Q: The target is a DUF3194 domain-containing protein from the TACK group: MPNVEEMLKKVQEATINYLMGLVQPKELIDACVSLSFEDGVLNVEVEVSLHETSLKKPTEIAKKVAQYALDLFDNIWREGLERGSLNKDGKKGQENSHNQPPEQ

The starting binder is a nanobody: QVQLQESGGGLVQPGGSLRLSCAASGSIADFNTMGWYRQDPGKGRELVALISRRGSTYYAGSVKGRFTISRDNAKNTVYLEMSSLKPEDTAVYYCNAEHYPSPGDWSEFWGQGTQVTVSS

Here is the predicted structure of the unmutated complex.
């Protein structure tokens, strides 16, 4: 089982970094990303306040940030399950540096 | 190619409840997110709630604690249960689905909308 607390911390840090890439420091008044986990699902809250001179819409930023967090959590959860499957002998993959064809 | 159809809108008094349904013409299991948006006349569309493939959720602050989004993959349907409705919730509600299996490979689908009117 993935360590949920560690996953939430990683998602929080990555999501805040993503948010900070969407705005200029001078236009950001406040930002808050809150994550809670209950019954196997993540609940995300995002609050963004921008300076009145900003041409960006806080609600569009909040959508992007929320979507990013939801996707990241789902991917980390899925990768944790796949890592267990790929490492059924109790060993880490010996070809952890061997990449697939040049896709993505 | 997937079609979304909302239903369940209507006229309700303040404090009332409604359940919106979004039925898809095909499988919803592989959509990365589905959600509900709403729009007042003459204004932009506002995100209300999102639900991920695994059931993780997001709610706009104005509806948190009052609205619940859920999905039923077997029925290819997403729901929005709305309670403690206020006149400010009056809008056309749209269902949305997004699929992005890889970077740069993105598609999105919208329903036609269902009117919710909260008025005494």
């Amino acid at each position: 089982m993935p360590n949920v607390e560690e996953m939430l911390k990683k998602v929080q840090e990555a999501t805040i970094n993503y948010l900070m890439g969407l705005v200029q420091p001078k236009e950001l008044i406040d930002a808050c990303v809150s994550l809670s986990f209950e019954d196997g699902v993540l609940n995300v809250e995002v609050e963004v306040s921008l300076h009145e001179t900003s041409l960006k819409k806080p609600t569009e930023i909040a959508k992007k940030v929320a979507q990013y967090a939801l996707d990241l959590f789902d991917n980390i959860w899925r990768e944790g399950l796949e890592r267990g499957s790929l490492n059924k002998d109790g060993k880490k993959g010996q070809e952890n540096s061997h990449n697939q064809p040049p896709e993505q | 190619q997937v079609q979304l159809q909302e239903s369940g809108g209507g006229l309700v008094q303040p404090g009332g409840s409604l359940r919106l349904s979004c039925a898809a013409s095909g499988s919803i299991a592989d959509f990365n997110t589905m959600g509900w948006y709403r729009q007042d006349p003459g204004k932009g569309r506002e995100l209300v709630a999102l639900i991920s493939r695994r059931g993780s959720t997001y709610y706009a602050g104005s509806v948190k604690g009052r609205f619940t989004i859920s999905r039923d993959n077997a029925k290819n349907t997403v729901y929005l249960e709305m309670s403690s409705l206020k006149p400010e919730d009056t809008a056309v509600y749209y269902c949305n689905a997004e699929h992005y299996p890889s970077p740069g490979d993105w598609s999105e689908f919208w329903g036609q909308g269902t009117q919710v009117t909260v008025s005494s």

How does it sit on the target?

A: Every structure and outcome here is a prediction, with no measured affinity behind it. Residues are numbered sequentially along each chain, not by an antibody scheme.

The binder's CDR2 runs along a target strand, where Thr57 pairs backbone to backbone with the target's Leu42 and Val44. On a neighboring target helix, Lys63 meets the binder's Tyr37, Leu47 and Glu98, Gln67 hydrogen-bonds to its Thr33 and Glu98, and Asp74 to its Ser52. The binder's framework Lys64 forms a salt bridge with the target's Glu45.

Q: The first trial swaps the binder's arginine 53 to threonine and serine 56 to asparagine. What happens?

A: In CDR2, Arg53 only grazes the target's Asp74, while Ser56 rests against the target's Leu42 and hydrogen-bonds to its backbone. Predicted affinity is much higher, and this becomes the parent sequence. Asn56 keeps both contacts, reaches the target's Phe73 and hydrogen-bonds to Asp74. Thr53 still only grazes Asp74, and the binder's Tyr100 loses a hydrogen bond to the target's Asp71. An amide bridging strand and helix is a plausible explanation, though neither swap is tested alone.

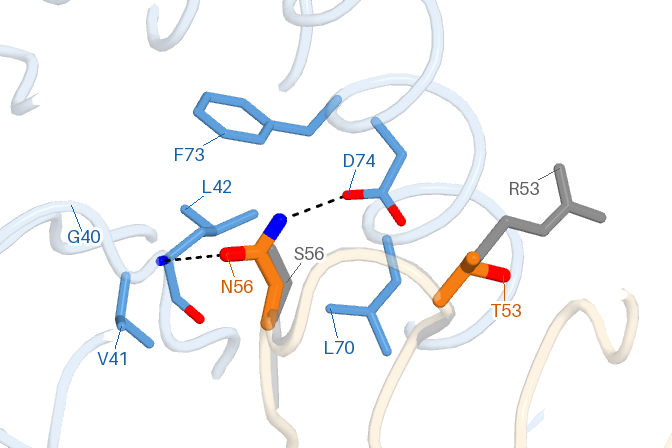
Arginine 53 to threonine and serine 56 to asparagine, with old side chains gray, new ones orange and target residues, including Leu42, Phe73 and Asp74, blue. These views use one predicted model apiece and draw its polar contacts as dashes; the text goes by what most predictions agree on, which may be fewer bonds.

Q: What about asparagine 32 to threonine?

A: This CDR1 residue just brushes the target's Asp71. The variant scores far below the parent sequence and has no reliable modelled pose. So faint a contact does not explain the drop; Asn32 may help shape its loop.

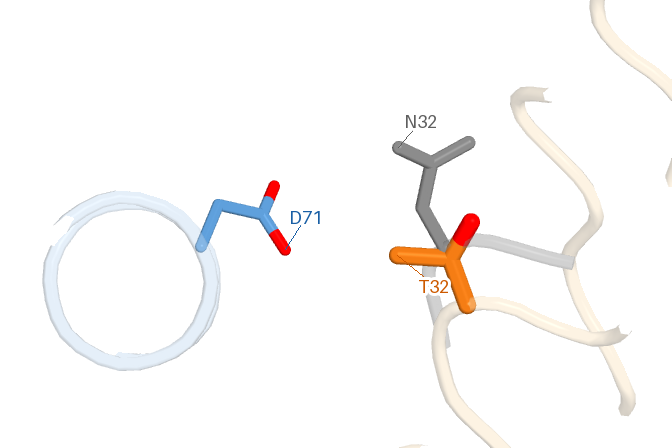
Asparagine 32 to threonine, near the target's Asp71.

Q: And arginine 54 to isoleucine with glutamate 98 to isoleucine?

A: Arg54 hydrogen-bonds to the backbone of the target's Gly40 and lies against its Trp77. Glu98, in CDR3, forms a salt bridge with the target's Lys63 and a hydrogen bond with its Gln67. The pair is predicted to be strongly deleterious, leaving the pose uncertain. Isoleucine's side chain can make none of those polar bonds, but either swap could be responsible.

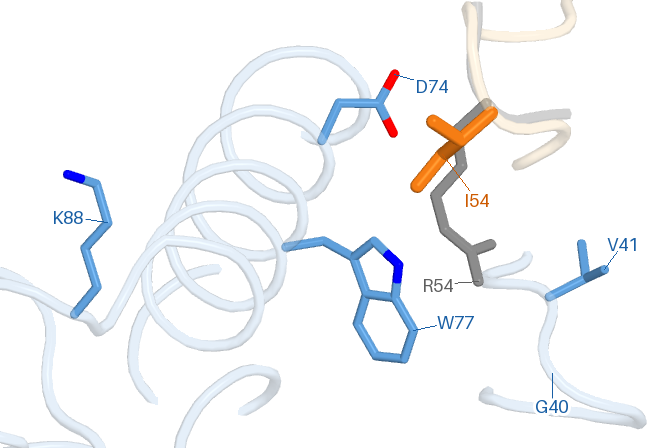
Arginine 54 to isoleucine, with the target's Gly40, Asp74 and Trp77.

Q: How does glycine 55 to aspartate fare?

A: Gly55, in CDR2, makes glancing contact with the target's Val41. The variant is expected to be a much weaker binder. Asp55 touches Val41 just as lightly, and the binder's Tyr100 even regains its hydrogen bond, so contacts do not account for this. The turn may need glycine's backbone freedom.

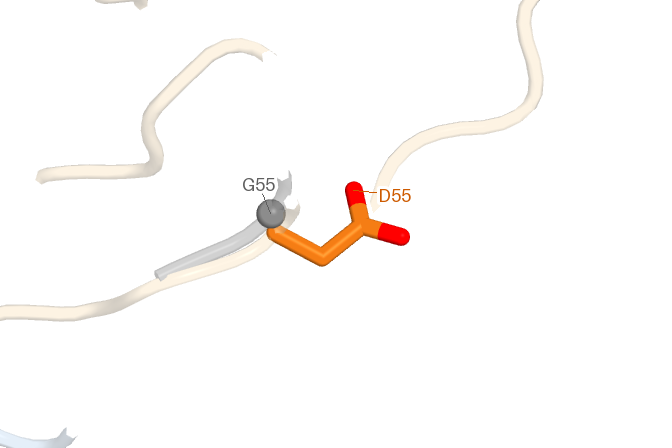
Glycine 55 to aspartate, with no target residue close enough to be drawn.

Q: What does asparagine 56 to threonine do?

A: Asn56 links the target's Leu42, Phe73 and Asp74. The swap is predicted to be very harmful, and no dependable pose emerges. Threonine is shorter and branches close to the backbone, so it probably cannot span strand and helix, and may fit less easily than the original serine.

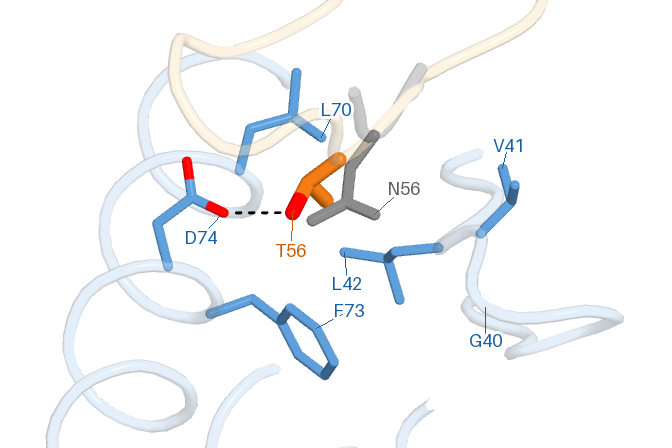
Asparagine 56 to threonine, among the target's Leu42, Phe73 and Asp74.

Q: Next is tyrosine 100 to isoleucine.

A: Tyr100, in CDR3, lies against the target's Asp71. Predicted affinity is far lower, with the binder's placement unresolved. Isoleucine has neither the flat ring nor the hydroxyl, and likely makes a poor neighbor for that carboxylate.

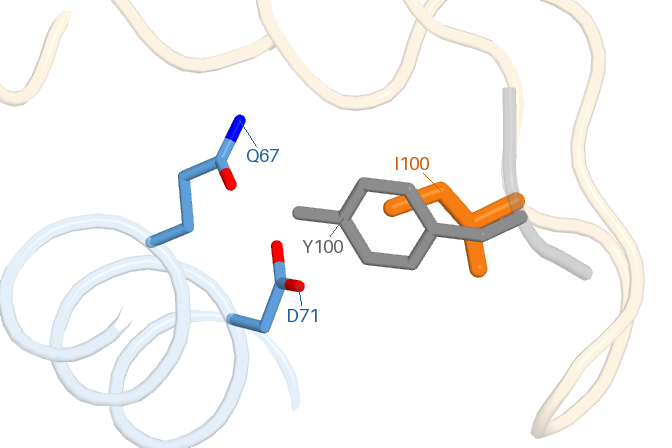
Tyrosine 100 to isoleucine, beside the target's Gln67 and Asp71.

Q: And tyrosine 100 to lysine?

A: This replaces the same ring on the target's Asp71 with a flexible, positive side chain. It scores far below the parent sequence. Lys100 finds no lasting target contact. Elsewhere the binder's Tyr58 gains contact with the target's Glu45, Tyr59 a backbone bond with Val44, and Glu108 a salt bridge with Lys63, but these do not compensate. An opposite charge is apparently no substitute for the ring.

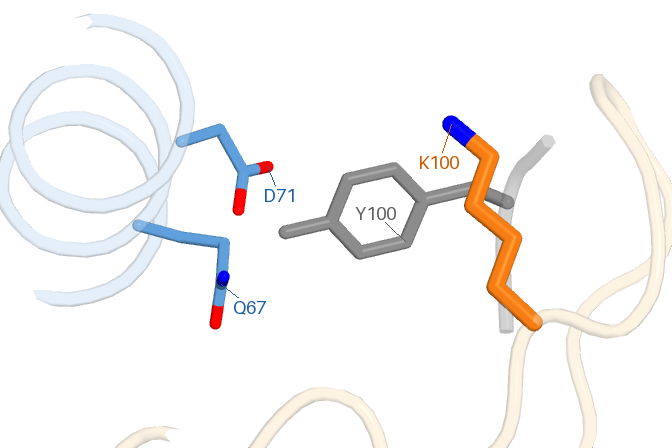
Tyrosine 100 to lysine, beside the target's Gln67 and Asp71.

Q: What of glutamate 98 to lysine with tyrosine 100 to histidine?

A: Glu98 holds the target's Lys63 and Gln67, and Tyr100 covers its Asp71. Together the swaps are predicted to be highly deleterious, and the pose is unreliable. Lys98 would put a positive charge beside the target's Lys63, a likely repulsion, though the smaller ring at 100 may also contribute.

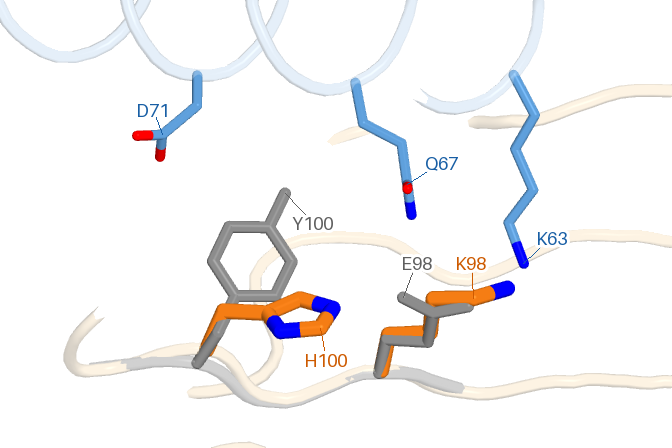
Glutamate 98 to lysine and tyrosine 100 to histidine, laid onto the earlier pose near the target's Lys63, Gln67 and Asp71.

Q: How about asparagine 32 to valine with threonine 57 to serine?

A: Asn32 skims the target's Asp71, while Thr57 pairs with the target strand and hydrogen-bonds to its Asn43. This is expected to be a far weaker binder, with no settled pose. Serine could keep those bonds but favors strands less than threonine does. Valine, like the threonine tried at 32, is branched and might disturb CDR1. The effects cannot be separated.

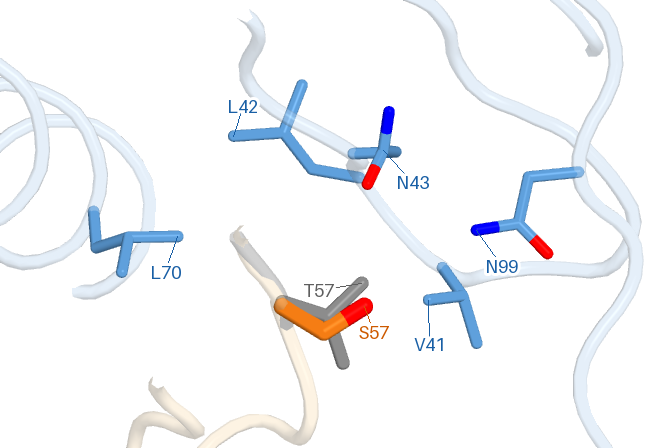
Threonine 57 to serine, laid onto the earlier pose by the target's Leu42 and Asn43.

Q: Another trial combines asparagine 56 to methionine with tyrosine 100 to histidine.

A: Asn56 hydrogen-bonds to the target's Leu42 backbone and Asp74, and Tyr100 leans on its Asp71. Predicted affinity is much lower, and the binder cannot be placed with confidence. Two separate contact points change at once, so this trial cannot apportion the loss.

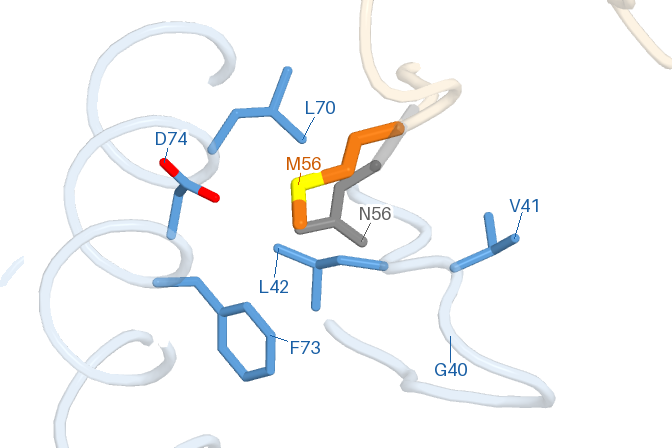
Asparagine 56 to methionine, near the target's Leu42, Phe73 and Asp74.

Q: What about asparagine 56 to methionine alone?

A: Besides making those two hydrogen bonds, Asn56 touches the target's Phe73. The single swap is predicted to be very harmful, again without a trustworthy pose, so the previous loss needs no help from histidine. Methionine might suit the hydrophobic Leu42 and Phe73, but this spot seems to need a compact hydrogen-bond donor.

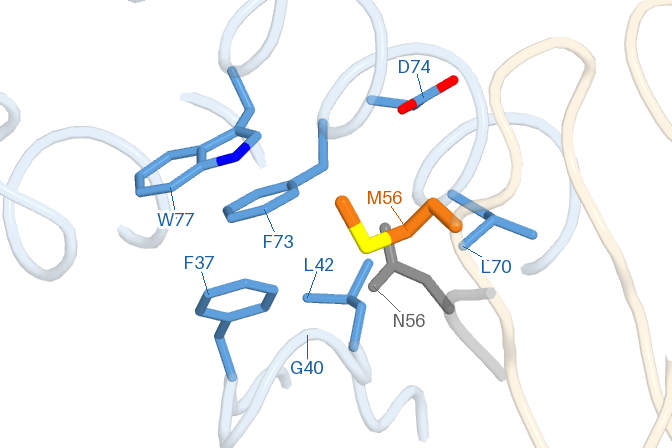
Asparagine 56 to methionine alone, with the target's Leu42, Phe73, Asp74 and Trp77.

Q: And leucine 50 to glutamine with asparagine 56 to histidine?

A: Leu50, in CDR2, lightly touches Ala66, Gln67 and Leu70 on the target helix, while Asn56 bridges helix and strand. The pair scores far below the parent sequence, and its pose is uncertain. Glutamine brings a polar group to a largely hydrophobic patch, and histidine may be too bulky for asparagine's place. Either could be the cause.

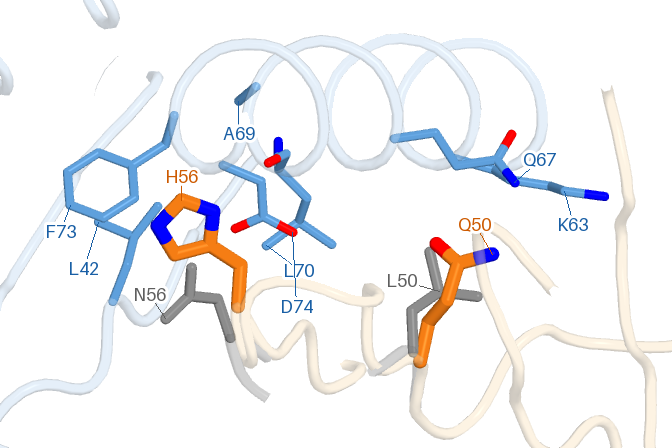
Leucine 50 to glutamine and asparagine 56 to histidine, laid onto the earlier pose near the target's Leu42, Gln67, Leu70 and Asp74.

Q: What comes of serine 52 to arginine with glutamate 98 to glutamine?

A: Ser52 hydrogen-bonds to the target's Asp74, and Glu98 pairs with its Lys63 and Gln67. The combination is predicted to be strongly deleterious, with no convincing pose. Arginine complements Asp74 in charge but may not fit in serine's space, while glutamine keeps glutamate's shape and gives up the salt bridge. Neither is tested alone.

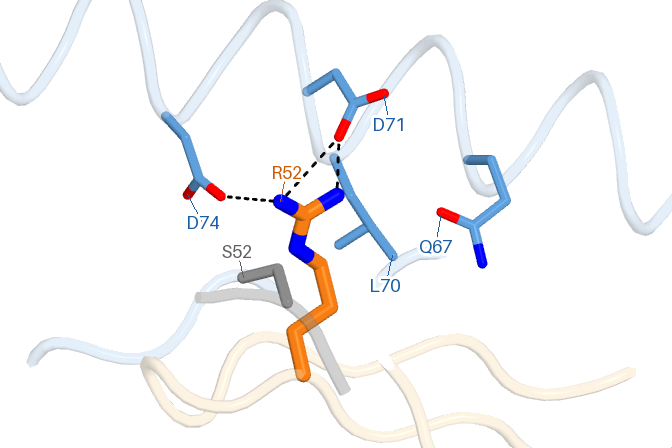
Serine 52 to arginine, by the target's Leu70, Asp71 and Asp74.

Q: How does asparagine 56 to leucine with tyrosine 58 to arginine fare?

A: Asn56 bonds to both strand and helix, and Tyr58 nestles against the target's Val46 and Ala66. A much weaker binder is expected, and its position is unresolved. Leucine cannot make the amide's hydrogen bonds, and arginine brings charge to a nonpolar surface, so both may contribute.

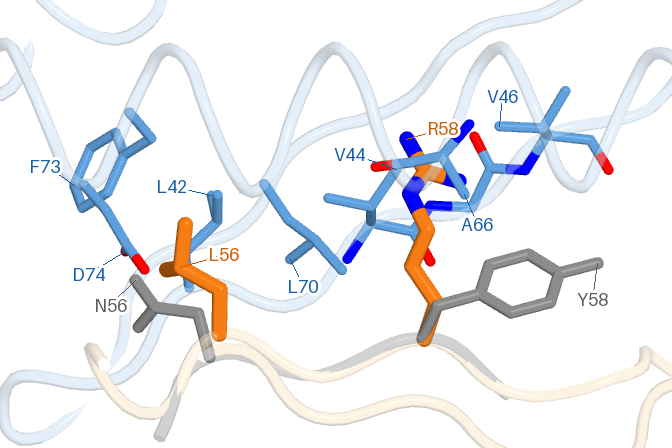
Asparagine 56 to leucine and tyrosine 58 to arginine, laid onto the earlier pose near the target's Leu42, Val46, Ala66 and Asp74.

Q: What about leucine 50 to methionine with histidine 99 to arginine?

A: Leu50 only skims the target's Ala66, Gln67 and Leu70, and His99, in CDR3, has no persistent target contact. Predicted affinity is higher, and both swaps enter the parent sequence. Met50 settles against all three helix residues, Arg99 makes no lasting contact, and the binder's Tyr100 recovers its hydrogen bond to the target's Asp71. Methionine's longer, flexible chain probably fills the gap better, although an indirect effect of Arg99 remains possible.

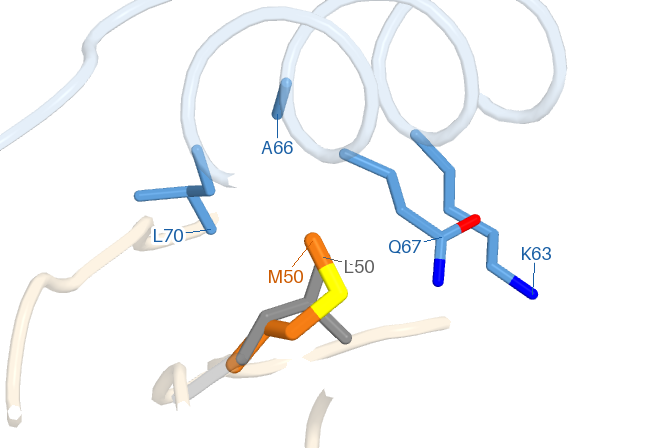
Leucine 50 to methionine, against the target's Ala66, Gln67 and Leu70.

Q: And tyrosine 58 to aspartate?

A: The Tyr58 ring covers the target's Val46 and Ala66. The variant scores far below the new parent sequence and lacks a reliable pose. A short, charged side chain would likely leave that nonpolar patch uncovered and may be repelled by the target's nearby Glu45.

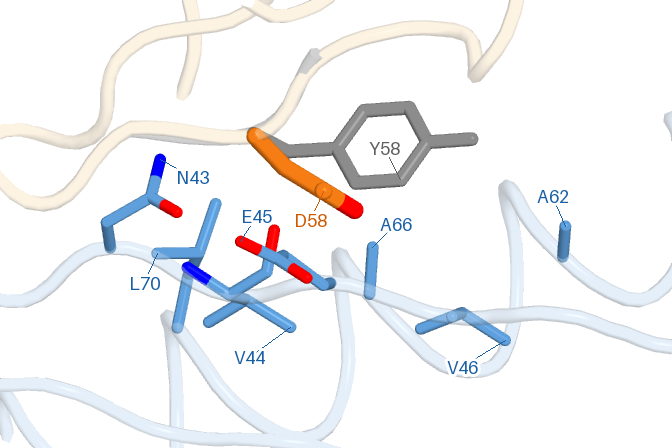
Tyrosine 58 to aspartate, laid onto the earlier pose near the target's Glu45, Val46 and Ala66.

Q: What does arginine 54 to glycine do?

A: In the current parent sequence, Arg54 lies against the target's Asp74 and Trp77. The swap is predicted to be beneficial and is kept. Gly54 gives up the side-chain contacts and hydrogen-bonds to Asp74 through its backbone. Glycine's flexibility may let the turn aim a backbone amide at the carboxylate, something the isoleucine tried earlier alongside another swap might manage less easily.

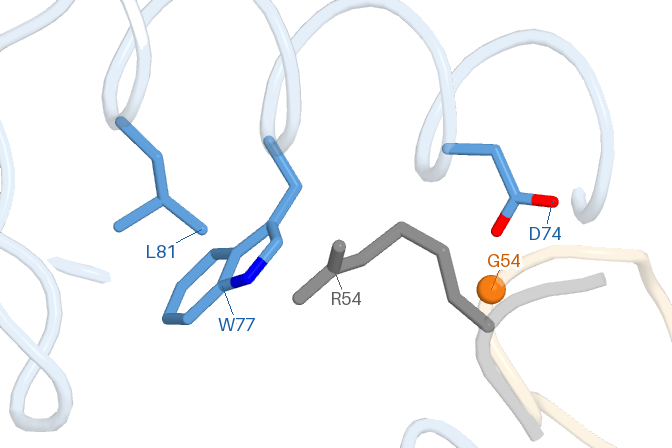
Arginine 54 to glycine, near the target's Asp74 and Trp77.

Q: Which design comes out best overall?

A: That last one, which carries Met50, Thr53, Gly54, Asn56 and Arg99. It has a confidently modelled interface and far higher predicted affinity than the starting design. Its sequence is: QVQLQESGGGLVQPGGSLRLSCAASGSIADFNTMGWYRQDPGKGRELVAMISTGGNTYYAGSVKGRFTISRDNAKNTVYLEMSSLKPEDTAVYYCNAERYPSPGDWSEFWGQGTQVTVSS

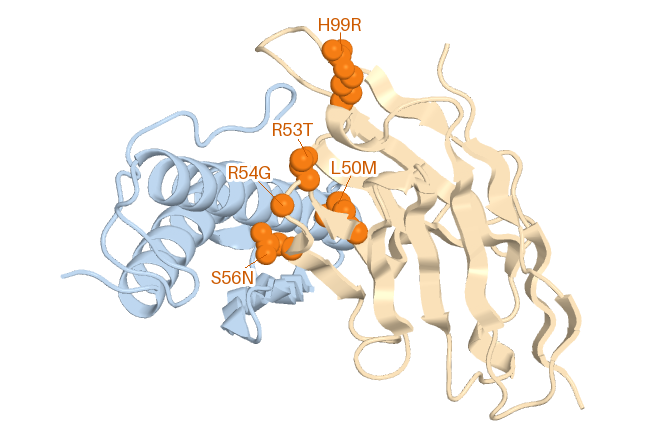
The final complex, with the target pale blue, the binder pale orange and side chains that differ from the start as orange spheres.

Q: What does this target want from a binder?

A: The predictions favor a CDR2 that grips strand and helix together. The binder's Thr57 pairs with the target's Leu42 and Val44, while Ser52, the Gly54 backbone and Asn56 converge on the target's Asp74. Small residues that donate hydrogen bonds suit this cluster, with glycine at 55 in the turn.

Next to it they favor hydrophobic cover: the binder's Met50 on the target's Ala66 and Gln67, and Tyr58 on Val46 and Ala66. The binder's Tyr100 shields the target's Asp71. Two salt bridges persist, from the binder's Glu98 to the target's Lys63 and from its Lys64 to Glu45, although Glu98 is only changed in pairs and Lys64 is untested.

The predictions disfavor threonine or methionine at 56, aspartate at 55 or 58, isoleucine or lysine at 100, and threonine at 32. Neither a nearby opposite charge nor a faint contact makes a position safe to change.